# Tuning a minibinder against GrdX, side chain by side chain

Target, the GrdX protein from Peptoniphilus: MIALKDRYIVITNNSIFKDREDTIYIEGDFIDVLKSVRDYMHKGYLAISHPLPASIRMILSPVRSVIMVDNYSDQELYNKTLEIVESSIISYTNTMGIRKPDYKNIEDYKIIDKNLLYSSFDELHKEKKLVSQLLKEVEI

Starting design, a minibinder of 66 residues: SSSKYLIILILAFRRMEKNKKERLIFIKLIGGDSDNEEEYEKVKEKILNDEEVSDEELEELFKKNL

Modelled complex:
Amino acid sequence: MIALKDRYIVITNNSIFKDREDTIYIEGDFIDVLKSVRDYMHKGYLAISHPLPASIRMILSPVRSVIMVDNYSDQELYNKTLEIVESSIISYTNTMGIRKPDYKNIEDYKIIDKNLLYSSFDELHKEKKLVSQLLKEVEI
Amino acid sequence: SSSKYLIILILAFRRMEKNKKERLIFIKLIGGDSDNEEEYEKVKEKILNDEEVSDEELEELFKKNL
Repeated sequence: MIALKDRYIVITNNSIFKDREDTIYIEGDFIDVLKSVRDYMHKGYLAISHPLPASIRMILSPVRSVIMVDNYSDQELYNKTLEIVESSIISYTNTMGIRKPDYKNIEDYKIIDKNLLYSSFDELHKEKKLVSQLLKEVEI
Repeated sequence: SSSKYLIILILAFRRMEKNKKERLIFIKLIGGDSDNEEEYEKVKEKILNDEEVSDEELEELFKKNL
């Protein structure tokens, strides 16, 4: 097992983070963030925050940030996480249907996303067990 | 369990301690619903009156939406 030094990146379309280091800024919608997370999974990164928000009310948010790490060796966790990411894309698409994200309130959603992201990092640094439990606890 | 995500939501709310406007936005978009209108209005009124909101009040507000 490789000794882990947690190098985190954030995949996000939240413009608050556009020029920040360790951030992959996506010009696009919520769904484009999810697809980029999938693409980074195929490059060997692992999503450690759930691709979909914890609150069903946030499904209309145009903004999403997902934490990923690049230094892990657990193939079973990788395969399970990839299934979650792929099912999240399908679930988001089905749930949204023809609805559009709530761009009218986008600046509010950016603030919420920022504070949720920082709170997630606080828990990650505190417990170092966030990945599997977080992914299992976020459902739509 | 949902408890980890309740903790994350409560911590996010506490991170906005110095910003009344952000806290009002947060509870509106995360907490507000027809099913928890009483809890939402109680917390909103406390924020507007500069009163402290307990963790239990935030749990009641957020729990119904998880």

The site centers on a helical stretch of the target running from D108 to E123. Binder helix 1 lies against its largely polar part, including N115, S119, D122 and E123. Binder helix 2 covers the more hydrophobic Y109, I111, I112 and L116. A second target segment, from A54 to M58, borders the site.

All structures and outcomes here are computed predictions, and none has been measured in an experiment. Each mutant is built on the best design so far and compared with it.

## Both helices and the N-terminus

M16H/N36D is predicted to diminish binding. Binder M16 in helix 1 rests against target N115, while the binder's loop residue N36 has no steady partner. The mutant cannot be placed reliably on the target, so neither change can be singled out, and both are dropped.

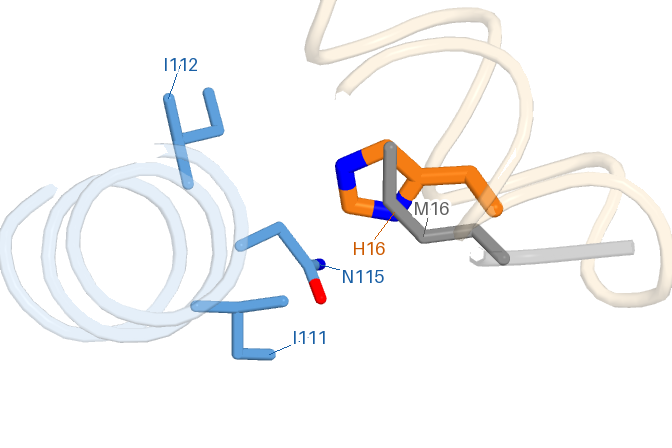
M16H near target I111, I112 and N115, with the old side chain in gray, the new one in orange and target residues in blue. Only one of the repeated predictions is pictured each time, with dashes for its possible hydrogen bonds; only those that persist from model to model count as bonds in the text.

With S2Q, computed binding stays about level. Neither serine nor glutamine holds a contact from this N-terminal loop position. Elsewhere, binder I30 gains contact with target S55 as binder I25 loses target I112. The starting design stays.

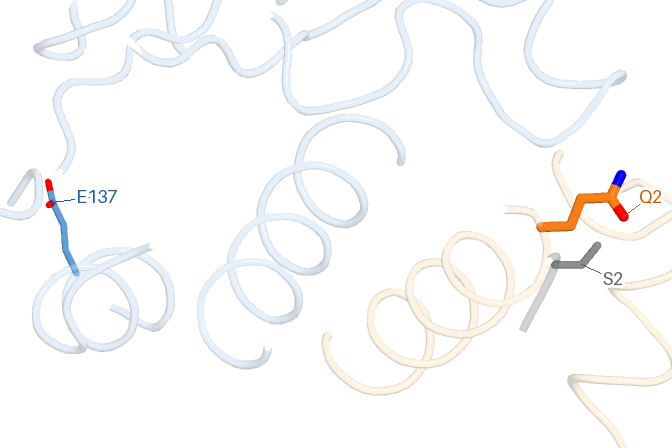
S2Q, shown with target E137.

L29P/G31N sends computed binding far down. In helix 2, binder L29 covers target Y109 and I112, whereas G31 has no lasting contact. The mutant has no dependable pose. Proline lacks the backbone NH that a helix needs and is the likelier culprit, although the pair does not isolate it.

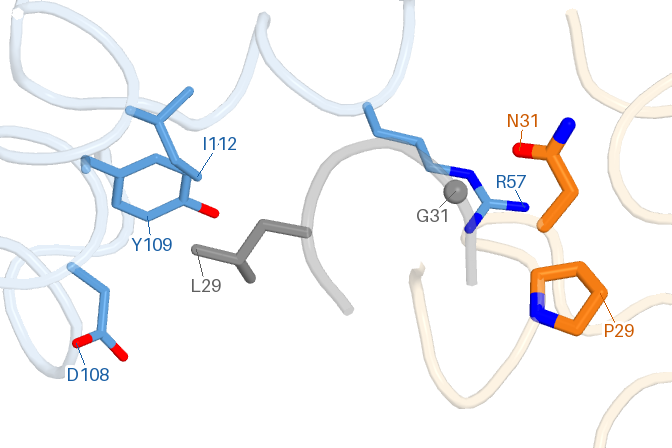
L29P/G31N laid onto the earlier design's pose, with target R57, D108, Y109 and I112.

Y5V/A12Y leaves predicted binding roughly unchanged and is not kept. In helix 1, V5 retains the contact with target A54 and adds S55. Position 12 moves from target N115 and L116 to M58 and L116. The whole binder shifts, losing among other contacts the backbone hydrogen bond between its I8 and target S119, while its R15 bonds to that serine. The shift may be how the bulky tyrosine finds room.

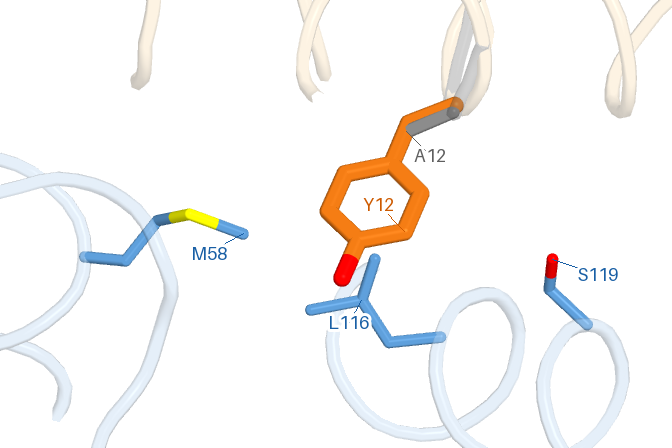
A12Y with target M58, L116 and S119, the old binder laid onto the new pose.

S1Q makes little difference to computed binding. The binder's first residue goes from grazing target E137 to grazing H50, apparently too peripheral to matter. The starting design remains the best so far.

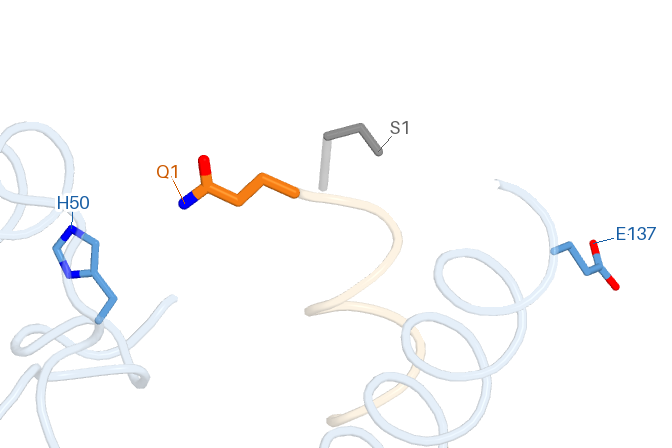
S1Q alongside target H50 and E137.

## Around target S119 and R57

L11S is predicted to boost binding and is carried forward. In helix 1, leucine lies against the acidic target E123, whereas serine forms a hydrogen bond with target S119. A small polar group seems to suit this polar surface better than a hydrocarbon chain does.

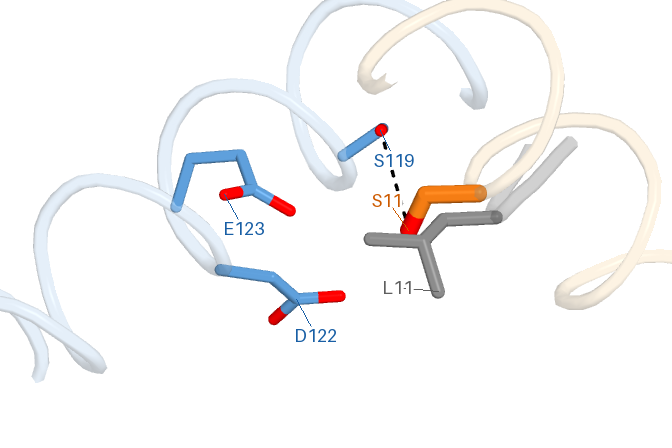
L11S facing target S119, D122 and E123.

Computed binding goes up with S11N/G31V, which becomes the best design so far. Position 11 trades its hydrogen bond to target S119 for one to E123. At the end of helix 2, V31 makes a backbone hydrogen bond with target R57, where glycine had no steady contact. Binder I30 also gains a backbone bond with target S55, though some packing on target I112 is lost. Either change, or both, could be responsible.

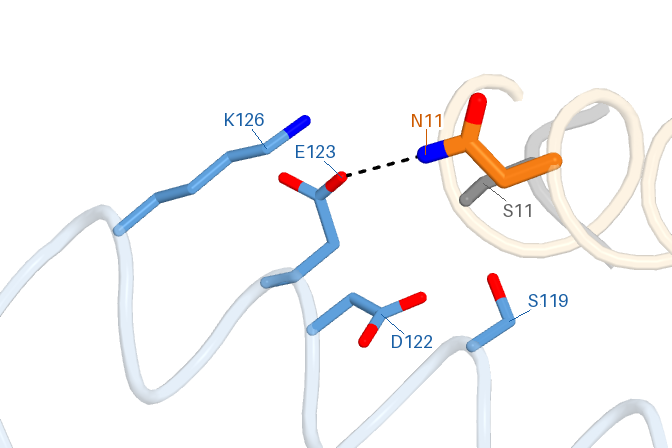
S11N among target S119, D122, E123 and K126.

A12L is predicted to diminish binding sharply. Binder A12 sits against target N115 and L116, and with leucine no convincing complex emerges. The present pose probably leaves little room here. The larger tyrosine is tolerated earlier, but in the company of Y5V and with a shifted pose.

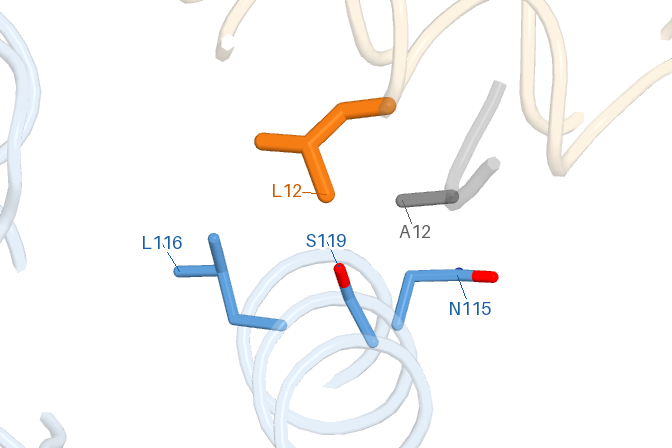
A12L beside target N115, L116 and S119.

With N65S, computed binding rises, and the change joins the best design so far. In binder helix 4, asparagine only brushes target A54 through R57, and serine only brushes A54 through I56. These faint contacts do not explain the gain.

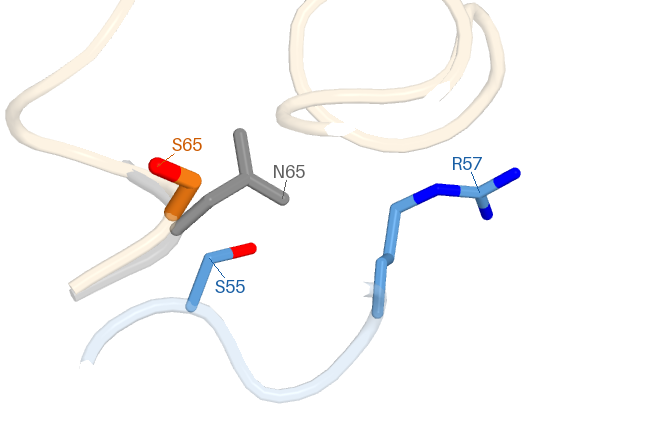
N65S with target S55 and R57.

## Along the target's main helical stretch

For M16S/E22W, computed binding falls steeply. Shortening binder M16 leaves only a glancing contact with target N115. In helix 2, tryptophan keeps E22's contact with target I111 and adds D108, but removes a negative charge. Lost packing, lost charge or added bulk could each contribute.

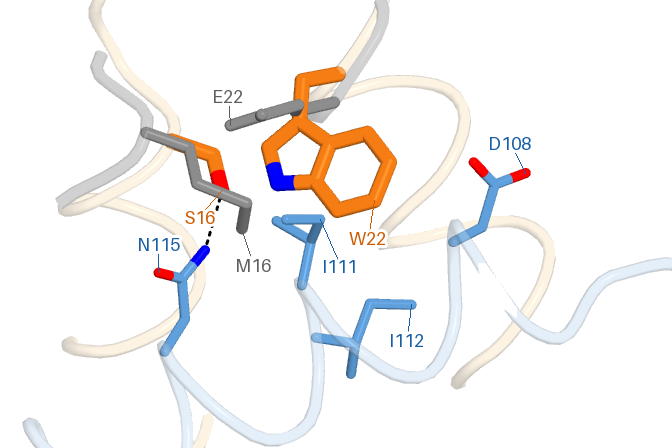
M16S/E22W with target D108, I111, I112 and N115.

N11M is predicted to diminish binding. In the best design so far, binder N11 now hydrogen bonds to target S119 and D122. Methionine cannot replace those bonds and merely skims target S119, E123 and K126. Together with L11S, this suggests that position 11 favors a short polar side chain over a hydrophobic one.

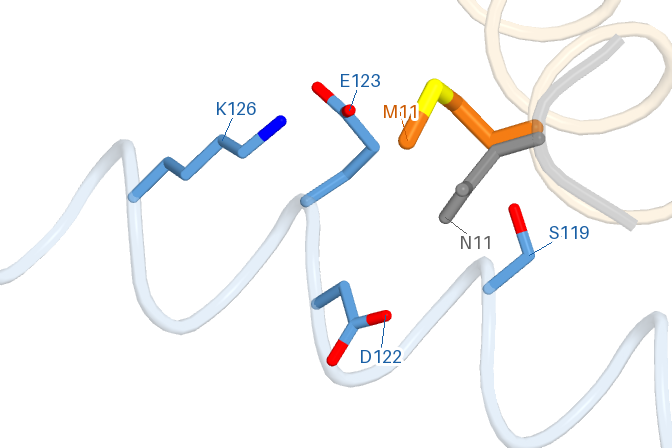
N11M opposite target S119, D122, E123 and K126.

Computed binding holds about steady with I25M. In helix 2, isoleucine contacts target D108, and the longer methionine also reaches I111 and I112. Wider contact does not guarantee a gain, perhaps because pinning down a flexible side chain has a cost. I25 stays.

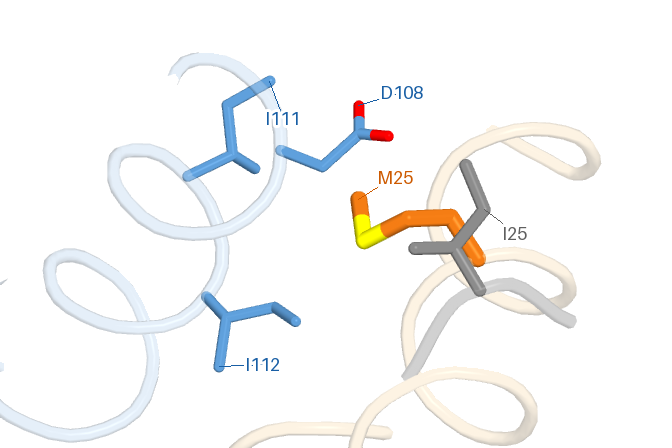
I25M next to target D108, I111 and I112.

E22P/K28I is predicted to diminish binding greatly. Binder E22 leans on target I111, and binder K28 only just reaches target R57. The mutant's placement is too uncertain to read new contacts. Proline may distort helix 2, though K28I could share the blame.

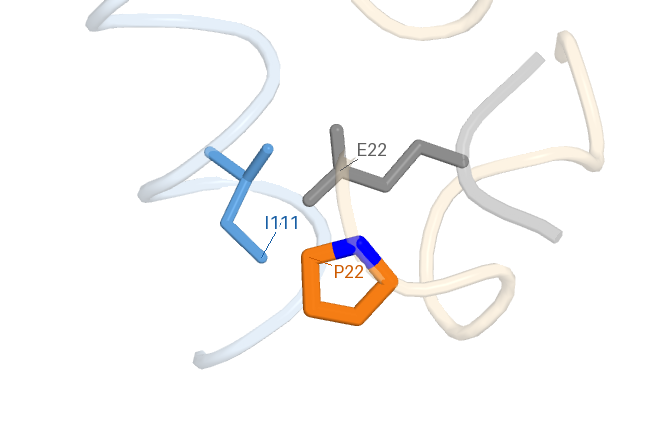
E22P with target I111, the mutant laid onto the earlier design's pose.

R15W brings computed binding down. In helix 1, arginine lies against target Y118 and forms a salt bridge with D122. Tryptophan covers Y118, S119 and D122 but cannot pair with the charge. Binder K4, I7 and I8 also lose contacts, and gains at binder E22 and I25 apparently fail to compensate.

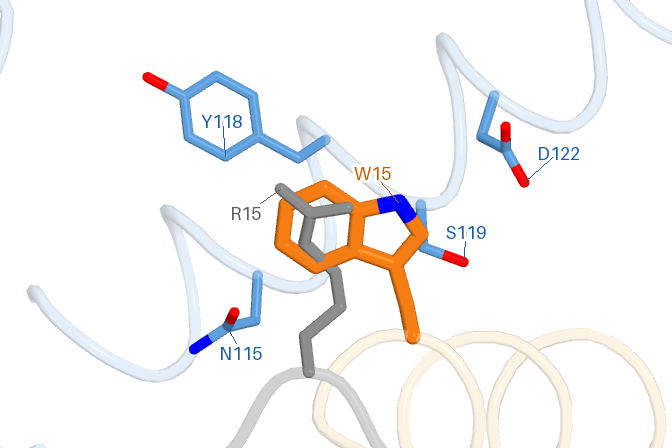
R15W with target N115, Y118, S119 and D122.

With F26R, computed binding drops heavily. Binder F26 in helix 2 sits on target I112 and L116, and the mutant finds no reliable pose. The likely reason is that a charged group, which is costly to bury, replaces an aromatic ring on a hydrophobic patch.

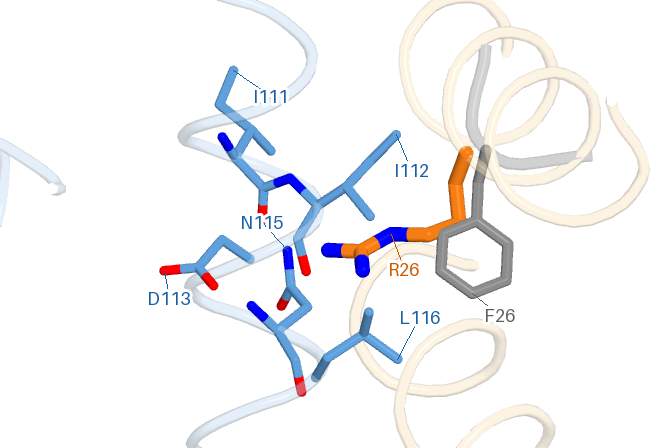
F26R laid onto the earlier design's pose, with target I111, I112, D113, N115 and L116.

I8S/A12T is predicted to diminish binding by a wide margin. Binder I8 nestles against target S120 and E123 and has a backbone hydrogen bond with S119, whereas serine hardly reaches S119. Threonine at 12 keeps alanine's contacts with target N115 and L116 and adds a hydrogen bond to S119. Lost packing at 8 or crowding at 12 may outweigh that bond.

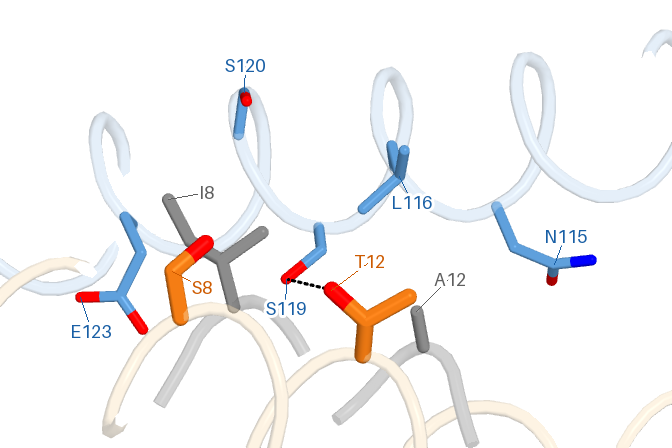
I8S/A12T with target N115, L116, S119, S120 and E123.

## The flanks of the site

K4L/L29R is predicted to boost binding, and both changes are kept. In helix 1, position 4 gives up a salt bridge with target E127 for hydrophobic contact with L130 and L134. In helix 2, arginine preserves leucine's packing on target Y109 and I112 while adding a hydrogen bond to N105 and a salt bridge with D108. Binder Y5 also gains contact with target V138, and binder E22 pairs with target K114. Both changes look chemically well matched, but their contributions cannot be separated.

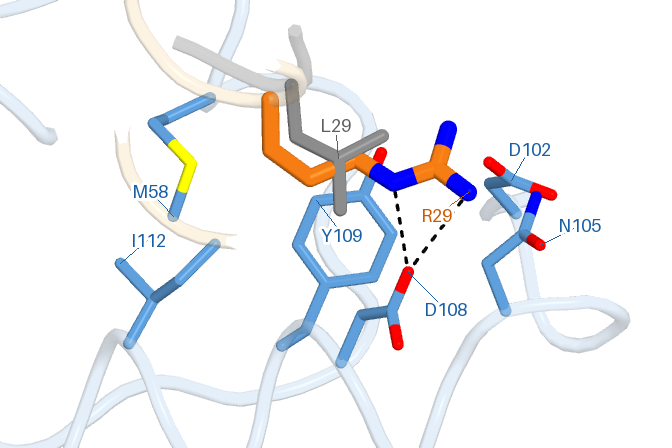
L29R among target M58, D102, N105, D108, Y109 and I112.

## The whole interface

The best design overall carries K4L/L11N/L29R/G31V/N65S. Its predicted binding is far better than that of the starting design, and its interface is modelled with confidence.

Final sequence: SSSLYLIILINAFRRMEKNKKERLIFIKRIVGDSDNEEEYEKVKEKILNDEEVSDEELEELFKKSL

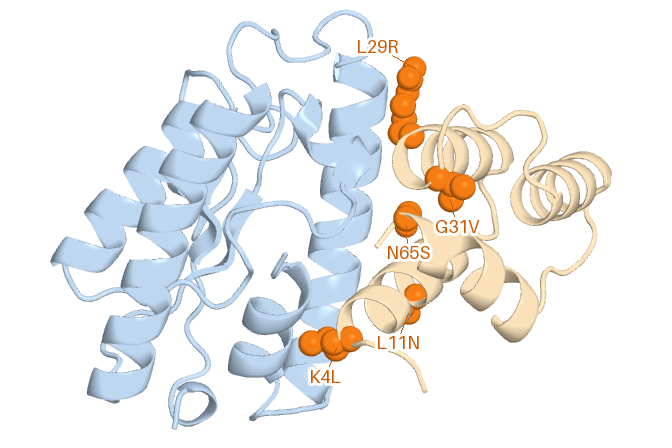
The final complex, with the target in pale blue, the binder in pale orange and side chains that differ from the start as orange spheres.

On binder helix 1, the predictions favor a short hydrogen-bonding residue at 11, facing target S119 and D122, and arginine at 15 to pair with D122. Alanine is the safest choice at 12. Keeping I8 and M16 also looks prudent, although that evidence comes from paired changes.

On helix 2, they favor the hydrophobic F26 over target I112 and L116, while the retained E22 meets target K114 and N115. Arginine at 29, reaching target D108, is favored together with leucine at 4 against target L130 and L134. Valine at 31 is supported only alongside N11, and serine at 65 helps for no evident reason.

The predictions argue against hydrophobic residues at 11, leucine at 12, tryptophan at 15, a positive charge at 26 and, less directly, proline in helix 2. Overall, they favor a binder that covers this target's hydrophobic patches with nonpolar groups and offers hydrogen bonds and complementary charges to the polar residues beside them.